# Side-chain replacements in a minibinder against a DUF4431 domain-containing protein

The target is a DUF4431 domain-containing protein from Enterobacterales.

Target sequence: MLKEIWKSIFCFMIVFSSFSASATCLKEGDKVSLTGVVSEKLYYGPPGWGEDKANDEKLHEWILHLKQPLTCVTDADTDNQNWNQDVQLIMRDSNDYKANKSLLGKVVSIDGVIFLAETGYHMTPVLLDDAKFEVAGK

Starting binder sequence: MDEERRRRERRRFARIIRRLVRRFVRRRSGSDEERFQRRRWLFRRVENIIRESPDESNAAVLAKVLRLLAAAA

A model of the two together, with the target as the first chain:
Amino acid sequence: MLKEIWKSIFCFMIVFSSFSASATCLKEGDKVSLTGVVSEKLYYGPPGWGEDKANDEKLHEWILHLKQPLTCVTDADTDNQNWNQDVQLIMRDSNDYKANKSLLGKVVSIDGVIFLAETGYHMTPVLLDDAKFEVAGK
Amino acid sequence: MDEERRRRERRRFARIIRRLVRRFVRRRSGSDEERFQRRRWLFRRVENIIRESPDESNAAVLAKVLRLLAAAA
Repeated sequence: MLKEIWKSIFCFMIVFSSFSASATCLKEGDKVSLTGVVSEKLYYGPPGWGEDKANDEKLHEWILHLKQPLTCVTDADTDNQNWNQDVQLIMRDSNDYKANKSLLGKVVSIDGVIFLAETGYHMTPVLLDDAKFEVAGK
Repeated sequence: MDEERRRRERRRFARIIRRLVRRFVRRRSGSDEERFQRRRWLFRRVENIIRESPDESNAAVLAKVLRLLAAAA
């Protein structure tokens, strides 16, 4: 009897923990490590944001294409679920773009801080701020 | 004029704009992708307003943003 009660509690807690993990979203400010393929993509900026490409600013943004989409990222005013597979990177040190150019097209792991798009220069709904490439064997 | 105070005021102003746009879009129907595209479109219009208004006060710029949101409603 006691063993069956413990088994039931254990199974219930495992299932409950799984559902609780699914119900808990990432939020703005969370520190994470993300893995995917990094690429540099061309976007067009002001004033036409692509409607006048000859005169529009050219924006070369680094995008991490995740192996699996982020399941949930939220704040008080925004929910983003199950479609956030592309994450724009903002490097901690602007020199890291030049230093890591050879990694474009490769699978990488990147540490950073989750934040939600807040300007017209943000190309993905979720970004990784303060981003830094992980170095194997730090 | 203290340039650091001016930078702090600009950051607070940007947070106000961000919150207004996000709350405005959240109140509308649509998928998460559609709402993101609408937020980004609005932020791009806000960016253009700021670029066209280099000598205007934050209050004057905010008034233009509020008119943008009202027209988008």

All structures and binding effects described here are predicted by computation, and none has been measured.

## The contacts of binder Arg22 and its neighbors

On the matter of R22F with E47L, predicted binding suffers greatly relative to the starting design, which remains the template (the best design so far). In that design, binder Arg22, on helix 1, forms salt bridges with target Glu28 and Asp75 and hydrogen-bonds to the backbone of Leu116 and Ala117. Binder Glu47, on helix 2, rests against target Trp49 and Tyr121. Phenylalanine cannot supply arginine's polar bonds, but the variant has no reliable placement, and either replacement could be responsible.

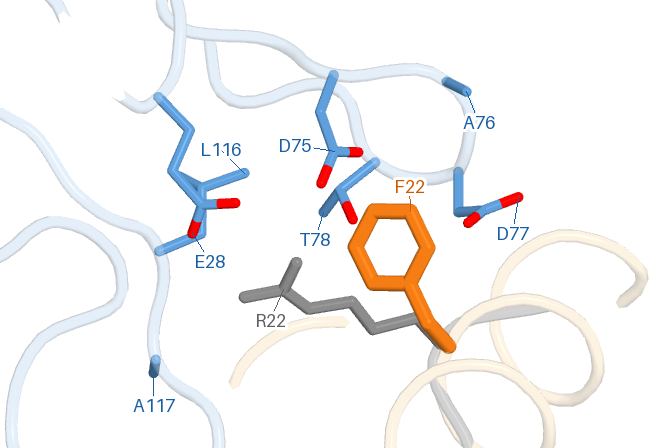
R22F, laid onto the earlier design's pose near target Glu28, Asp75, Leu116 and Ala117, with the old side chain gray, the new one orange and target residues blue. In every panel, a dashed line is a polar contact in that particular model; the text goes by what most predictions agree on, which may be fewer bonds.

In the R23A and R26K variant, predicted recognition of the target is about equal to that of the template, which is kept. The binder's Arg23 and Arg26 pair with target Asp77 and Asp79, respectively, whereas Ala23 makes no lasting contact and Lys26 only grazes Asp77. These loop salt bridges appear dispensable, perhaps because water competes well for exposed charges.

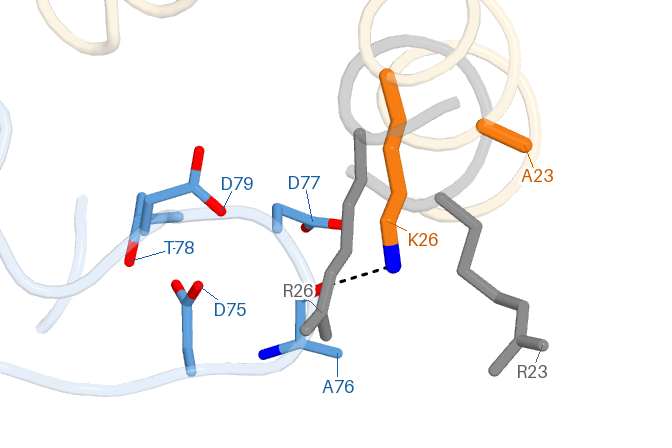
R26K and R23A beside the target segment from Asp75 to Asp79.

## The surface around target Trp83

Against the target, the form with E33R and F36Q is predicted to perform far worse than the template. Binder Phe36 lies against target Trp83, Ala117, Met123, Thr124 and Pro125, and binder Glu33 also leans on Trp83. In the variant the binder shifts, leaving Gln36 and Arg33 with only glancing contacts. A polar amide is probably a poor substitute for a ring on this largely nonpolar patch, although Arg33 may share the blame.

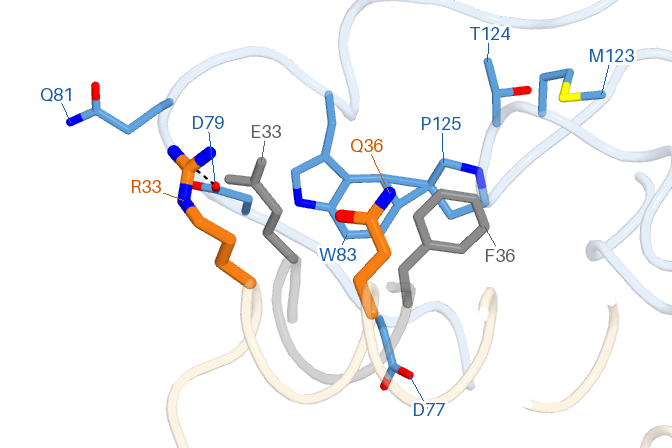
F36Q and E33R with target Asp79, Trp83, Met123, Thr124 and Pro125.

Computed affinity after R19I and E33D stands far below that of the template. Binder Arg19 only brushes target Asp77, and Ile19 makes no steady contact. Asp33, one methylene shorter than glutamate, no longer reaches target Trp83, and binder Arg22 loses its bridge to target Glu28. The shorter reach may matter, but these modest changes do not fully explain so large a drop.

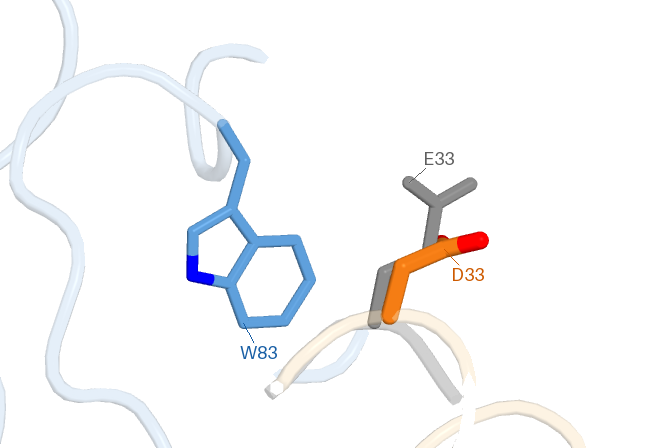
E33D beside target Trp83.

The combined R18F and F36W change seems to help predicted binding, and this variant becomes the template. Binder Phe18 gives up arginine's salt bridge with target Glu118 but lies against both Glu118 and Thr119. Binder Trp36 keeps the contacts with target Ala117 and Met123 through Pro125, though not with Trp83 in this model. Binder Phe43 also gains target Ala117, and the hydrogen bond to the target's Gly120 backbone passes from binder Arg44 to Glu47. Broad rings plausibly cover this surface better, but neither replacement can be credited alone.

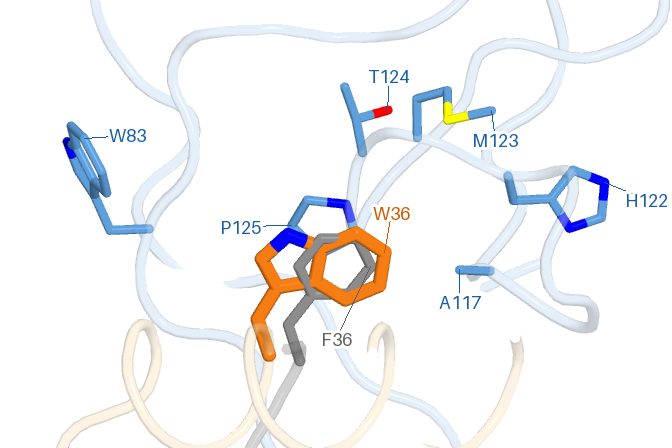
F36W among target Trp83, Ala117 and His122 through Pro125.

If R15P and D32S are made, binding to the target is predicted to be better, and both are carried into a new template that retains Phe18 and Trp36. Binder position 15 has no steady target contact as either arginine or proline. Binder Asp32 only skims target Asn80 through Trp83, while Ser32 hydrogen-bonds to Trp83. A small, neutral hydroxyl may suit the edge of an acidic loop better than a carboxylate, although an indirect effect of the proline cannot be excluded.

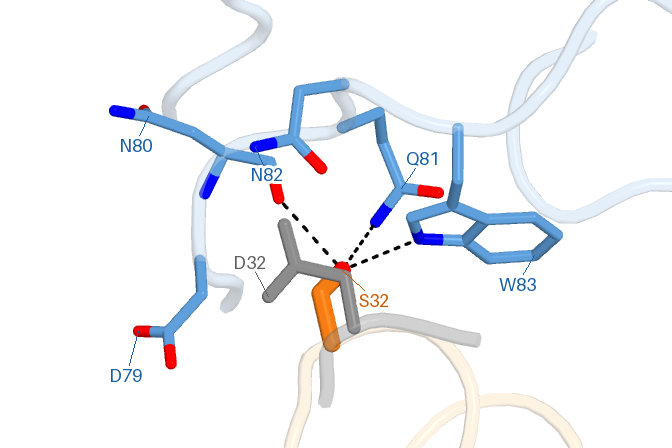
D32S beside the target segment from Asp79 to Trp83.

On the matter of S32R with R51Y, modelled binding suffers severely. Binder Arg32 lies against target Trp83 without the serine's hydrogen bond. At the other end of helix 2, Tyr51 loses the contact that Arg51 makes with target Pro46, and the backbone bond from binder Arg44 to target Trp49 also disappears. Weakening both ends of the helix's footprint could account for the loss.

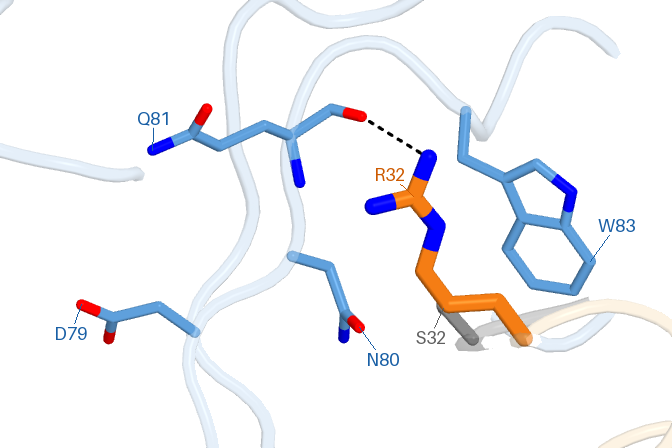
S32R with target Asp79, Asn80, Gln81 and Trp83.

## Helix 2 and the loops bearing target Trp49 and Tyr121

In the F18T and E47P variant, predicted recognition of the target is much poorer than in the template. No dependable binding arrangement emerges. Threonine removes the binder ring that covers target Glu118 and Thr119. Proline removes binder Glu47, which fits against target Trp49, Gly120 and Tyr121 and bonds to the Gly120 backbone. Lacking an amide hydrogen, it may also distort helix 2.

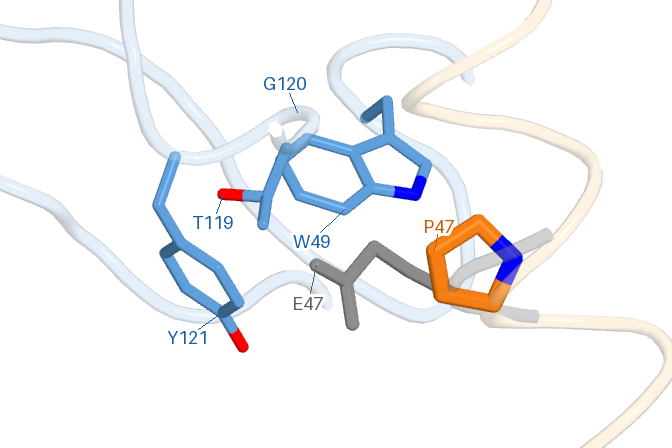
E47P with target Trp49, Thr119, Gly120 and Tyr121.

Against the target, the form with E33P and R45W is computed to perform worse than the template. Binder Pro33 still touches target Trp83, but Trp45 loses even the faint contact of Arg45 with target Trp49. Binder Ser32 loses its hydrogen bond to Trp83, and binder Arg35 its salt bridge with target Asp79. New bridges from binder Arg39 to target Asp75 and Asp77 do not appear to compensate. The proline may be disturbing the local helix geometry.

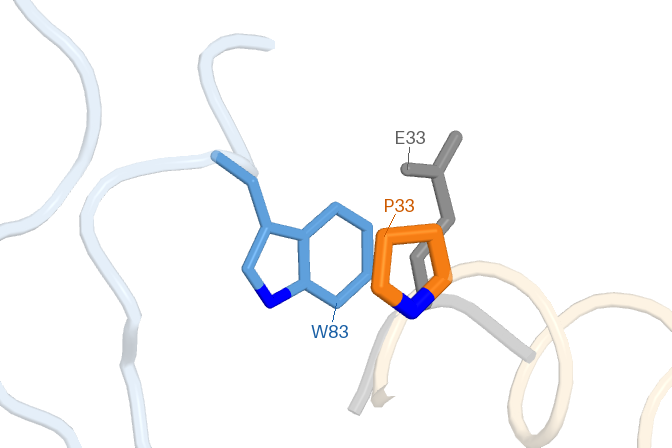
E33P beside target Trp83.

Predicted affinity after R19K and E47K stands far below that of the template, and the binder cannot be placed with confidence. Binder Arg19 has no steady target contact in the template, and lysine conserves its charge. The charge reversal at binder position 47 is therefore the likelier cause: lysine cannot accept a hydrogen bond from the target's Gly120 backbone as glutamate can.

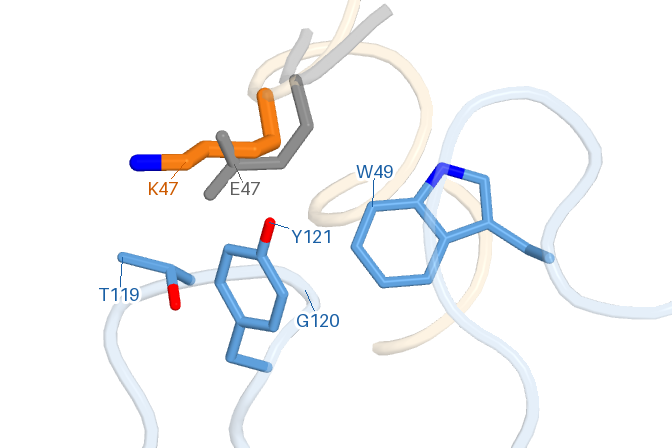
E47K with target Trp49, Thr119, Gly120 and Tyr121.

The paired E33K and R44K change seems to do essentially nothing to predicted binding, so the template stays. Binder Lys33 rests on target Trp83 as the glutamate does, suggesting that this contact uses the aliphatic stem and tolerates either charge. Binder Lys44 preserves both the packing and the backbone hydrogen bond with target Trp49. Binder Arg40 gains bonds to the backbone of target Gly120 and His122, without evident benefit.

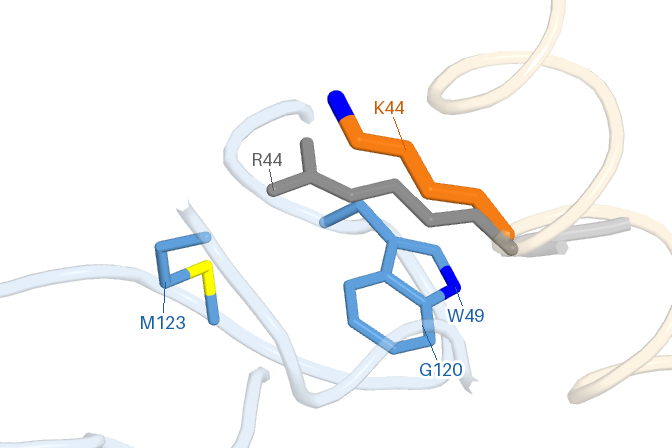
R44K with target Trp49, Gly120 and Met123.

If E47Y and N48Q are made, binding to the target is predicted to be far poorer. The variant finds no trustworthy position on the target. In the template, binder Asn48 sits against target Pro47 and hydrogen-bonds to its backbone and to Trp49. Glutamine's extra length may misplace that amide, while a bulky tyrosine may crowd the site of binder Glu47 between target Trp49 and Tyr121.

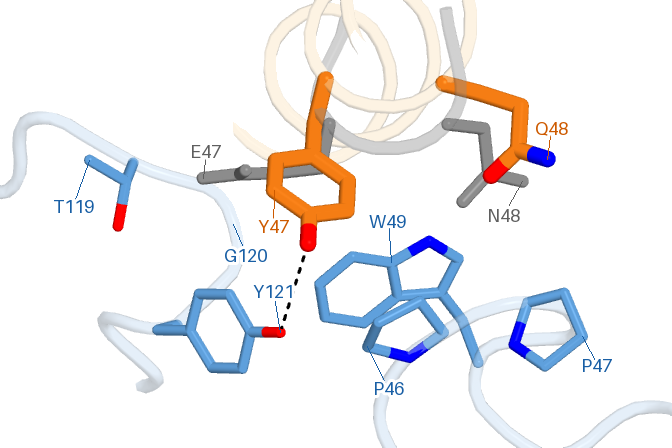
E47Y and N48Q with target Pro46, Pro47, Trp49 and Thr119 through Tyr121.

## The acidic loop and the middle of helix 2

On the matter of R26F with R44W, predicted binding is essentially unaffected, and the template is retained. Binder Phe26 trades arginine's hydrogen bonds to the backbone of target Ala76 and Asp77 for packing along Asp77, Thr78 and Asp79. Binder Trp44 keeps the contacts with target Trp49 and adds packing and a hydrogen bond at Gly120. Both positions seem permissive, since they accept lysine as well as an aromatic ring, although opposing effects could cancel here.

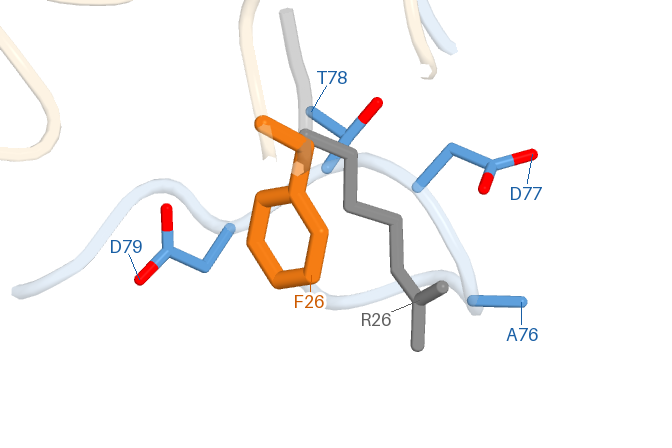
R26F beside target Ala76, Asp77, Thr78 and Asp79.

In the R45K and N48R variant, modelled recognition of the target is far poorer than in the template. Binder position 45 remains marginal, now brushing target Glu51 instead of Trp49. Binder Arg48 scarcely reaches target Pro47 and makes none of asparagine's hydrogen bonds, which points to a need for a short polar side chain. Binder Ser32 also loses its bond to target Trp83, and new bridges from binder Arg35 and Arg39 to target Asp77 do not rescue the variant.

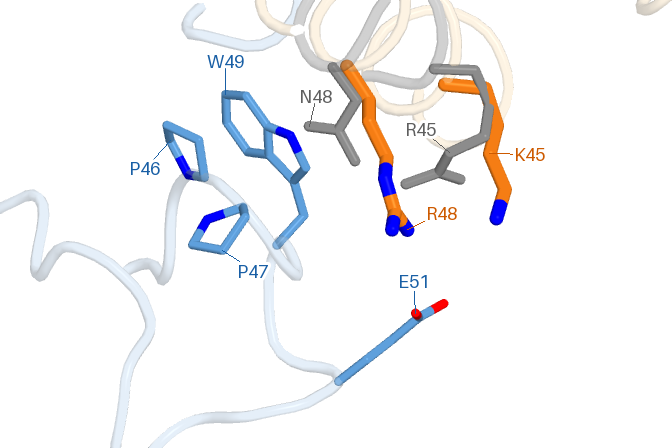
N48R and R45K with target Pro46, Pro47, Trp49 and Glu51.

Against the target, the form with R40G and R45L is expected to perform worse than the template. The binder's Arg40 and Arg45 only graze target Met123 and Trp49, respectively, and neither replacement makes a steady contact. Such small losses explain little. Glycine may destabilize helix 2, and removing positive charge may weaken attraction to the target's acidic residues.

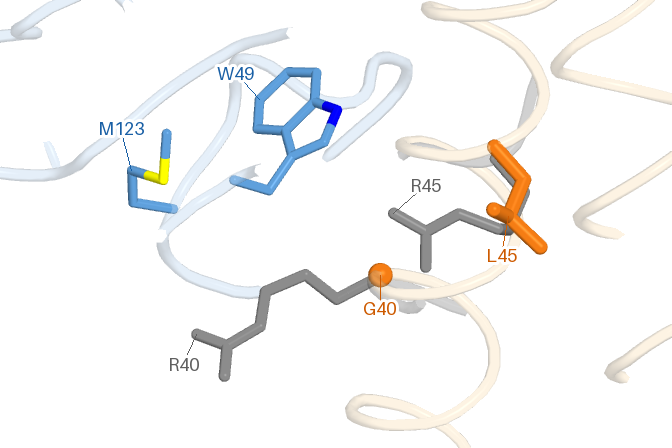
R45L and R40G with target Trp49 and Met123.

Computed affinity after F18L and E47Q stands below that of the template. Binder Leu18 retains target Glu118 but loses Thr119. Binder Gln47 still lies against target Trp49 and Tyr121 but loses both the packing and the hydrogen bond at Gly120. The binder shifts, giving up the bonds from its Ser32 and Arg35 to target Trp83 and Asp79. Glutamine is the only replacement tried at position 47 that yields a defined complex, suggesting that glutamate's shape and charge both contribute, though Leu18 confounds the comparison.

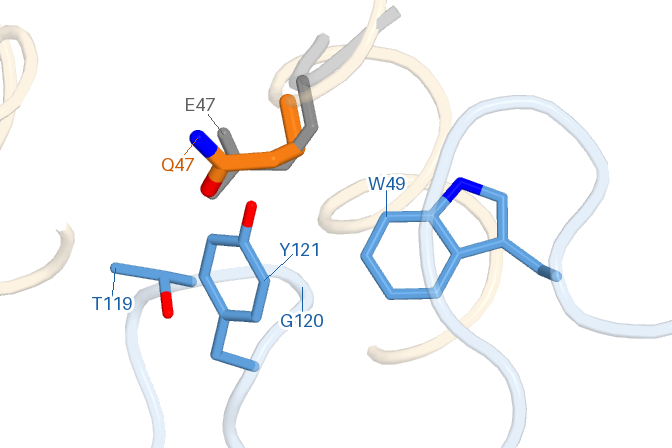
E47Q with target Trp49, Thr119, Gly120 and Tyr121.

The joint F43N and R45E change seems to hurt predicted binding. Binder Phe43 spans target Ala117, Glu118 and Thr119, whereas the smaller, polar Asn43 reaches only Thr119. Binder Glu45 makes no steady contact, and binder Arg35 loses its bridge to target Asp79 as binder Arg26 gains one to Asp77. Reduced nonpolar coverage is a plausible cause, with the charge reversal a possible contributor.

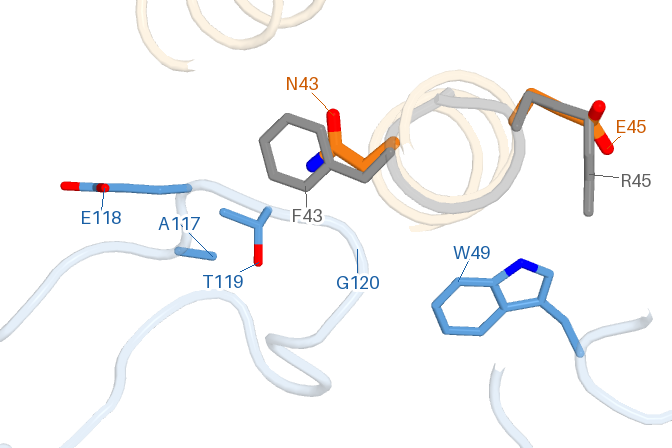
F43N and R45E with target Trp49 and Ala117 through Gly120.

If S32T and F43M are made, binding to the target is predicted to be poorer. Binder Thr32 touches target Trp83 without hydrogen-bonding to it, perhaps because the added methyl group reorients the hydroxyl. Binder Met43 keeps target Glu118 and Thr119 but, like asparagine, misses Ala117. Hydrophobicity alone may therefore be no substitute for the ring, although the two replacements cannot be separated.

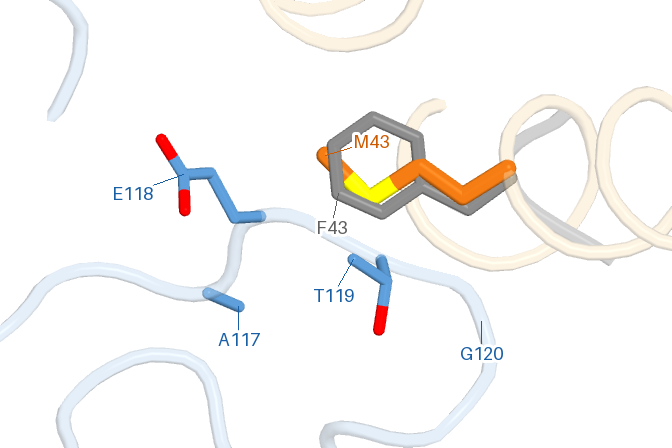
F43M beside target Ala117, Glu118, Thr119 and Gly120.

## The interface as a whole

The best design carries R15P, R18F, D32S and F36W. It is predicted to bind far better than the starting design, and its interface is modelled with confidence.

Final binder sequence: MDEERRRRERRRFAPIIFRLVRRFVRRRSGSSEERWQRRRWLFRRVENIIRESPDESNAAVLAKVLRLLAAAA

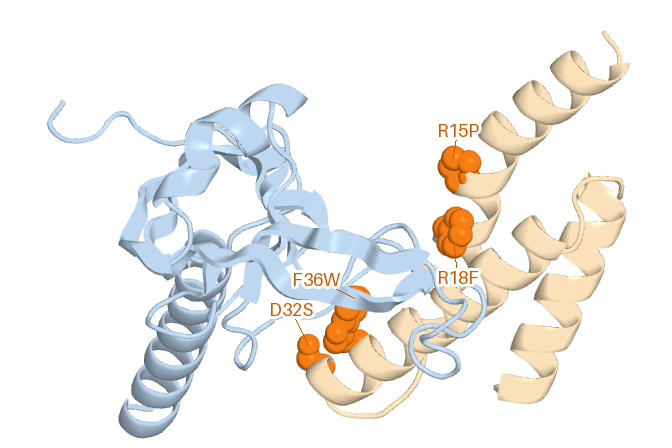
The whole final complex, with the target pale blue, the binder pale orange and the side chains that differ from the start as orange spheres.

Because every variant pairs two replacements, the preferences at single positions are inferences. The predictions favor aromatic coverage of the target's Ala117 to Pro125 stretch: binder Phe18 on Glu118 and Thr119, Phe43 on Ala117 through Thr119, and Trp36 on Ala117 and Met123 through Pro125. In the final model, Trp36 also reaches target Trp83.

They also favor closely fitted polar side chains around those rings. Binder Ser32 bonds to target Trp83, Glu47 to the Gly120 backbone, and Asn48 to Pro47 and Trp49. Arginines are worth keeping at binder position 22, which in the final model pairs with target Asp75 and Glu118, at 35, which pairs with Asp79, and at 51, which rests on Pro46. Binder positions 26 and 44 tolerate lysine or an aromatic ring, and position 33 accepts glutamate or lysine.

The predictions argue against replacing binder Glu47, enlarging Ser32 or Asn48, shortening Glu33, giving up the rings at 18, 36 and 43, or putting proline or glycine into helix 2. Binder Arg45 also warrants caution, since every variant replacing it fares worse despite its faint contact. Extra salt bridges to the target's acidic loop do not appear to repay the loss of fitted packing and hydrogen bonds.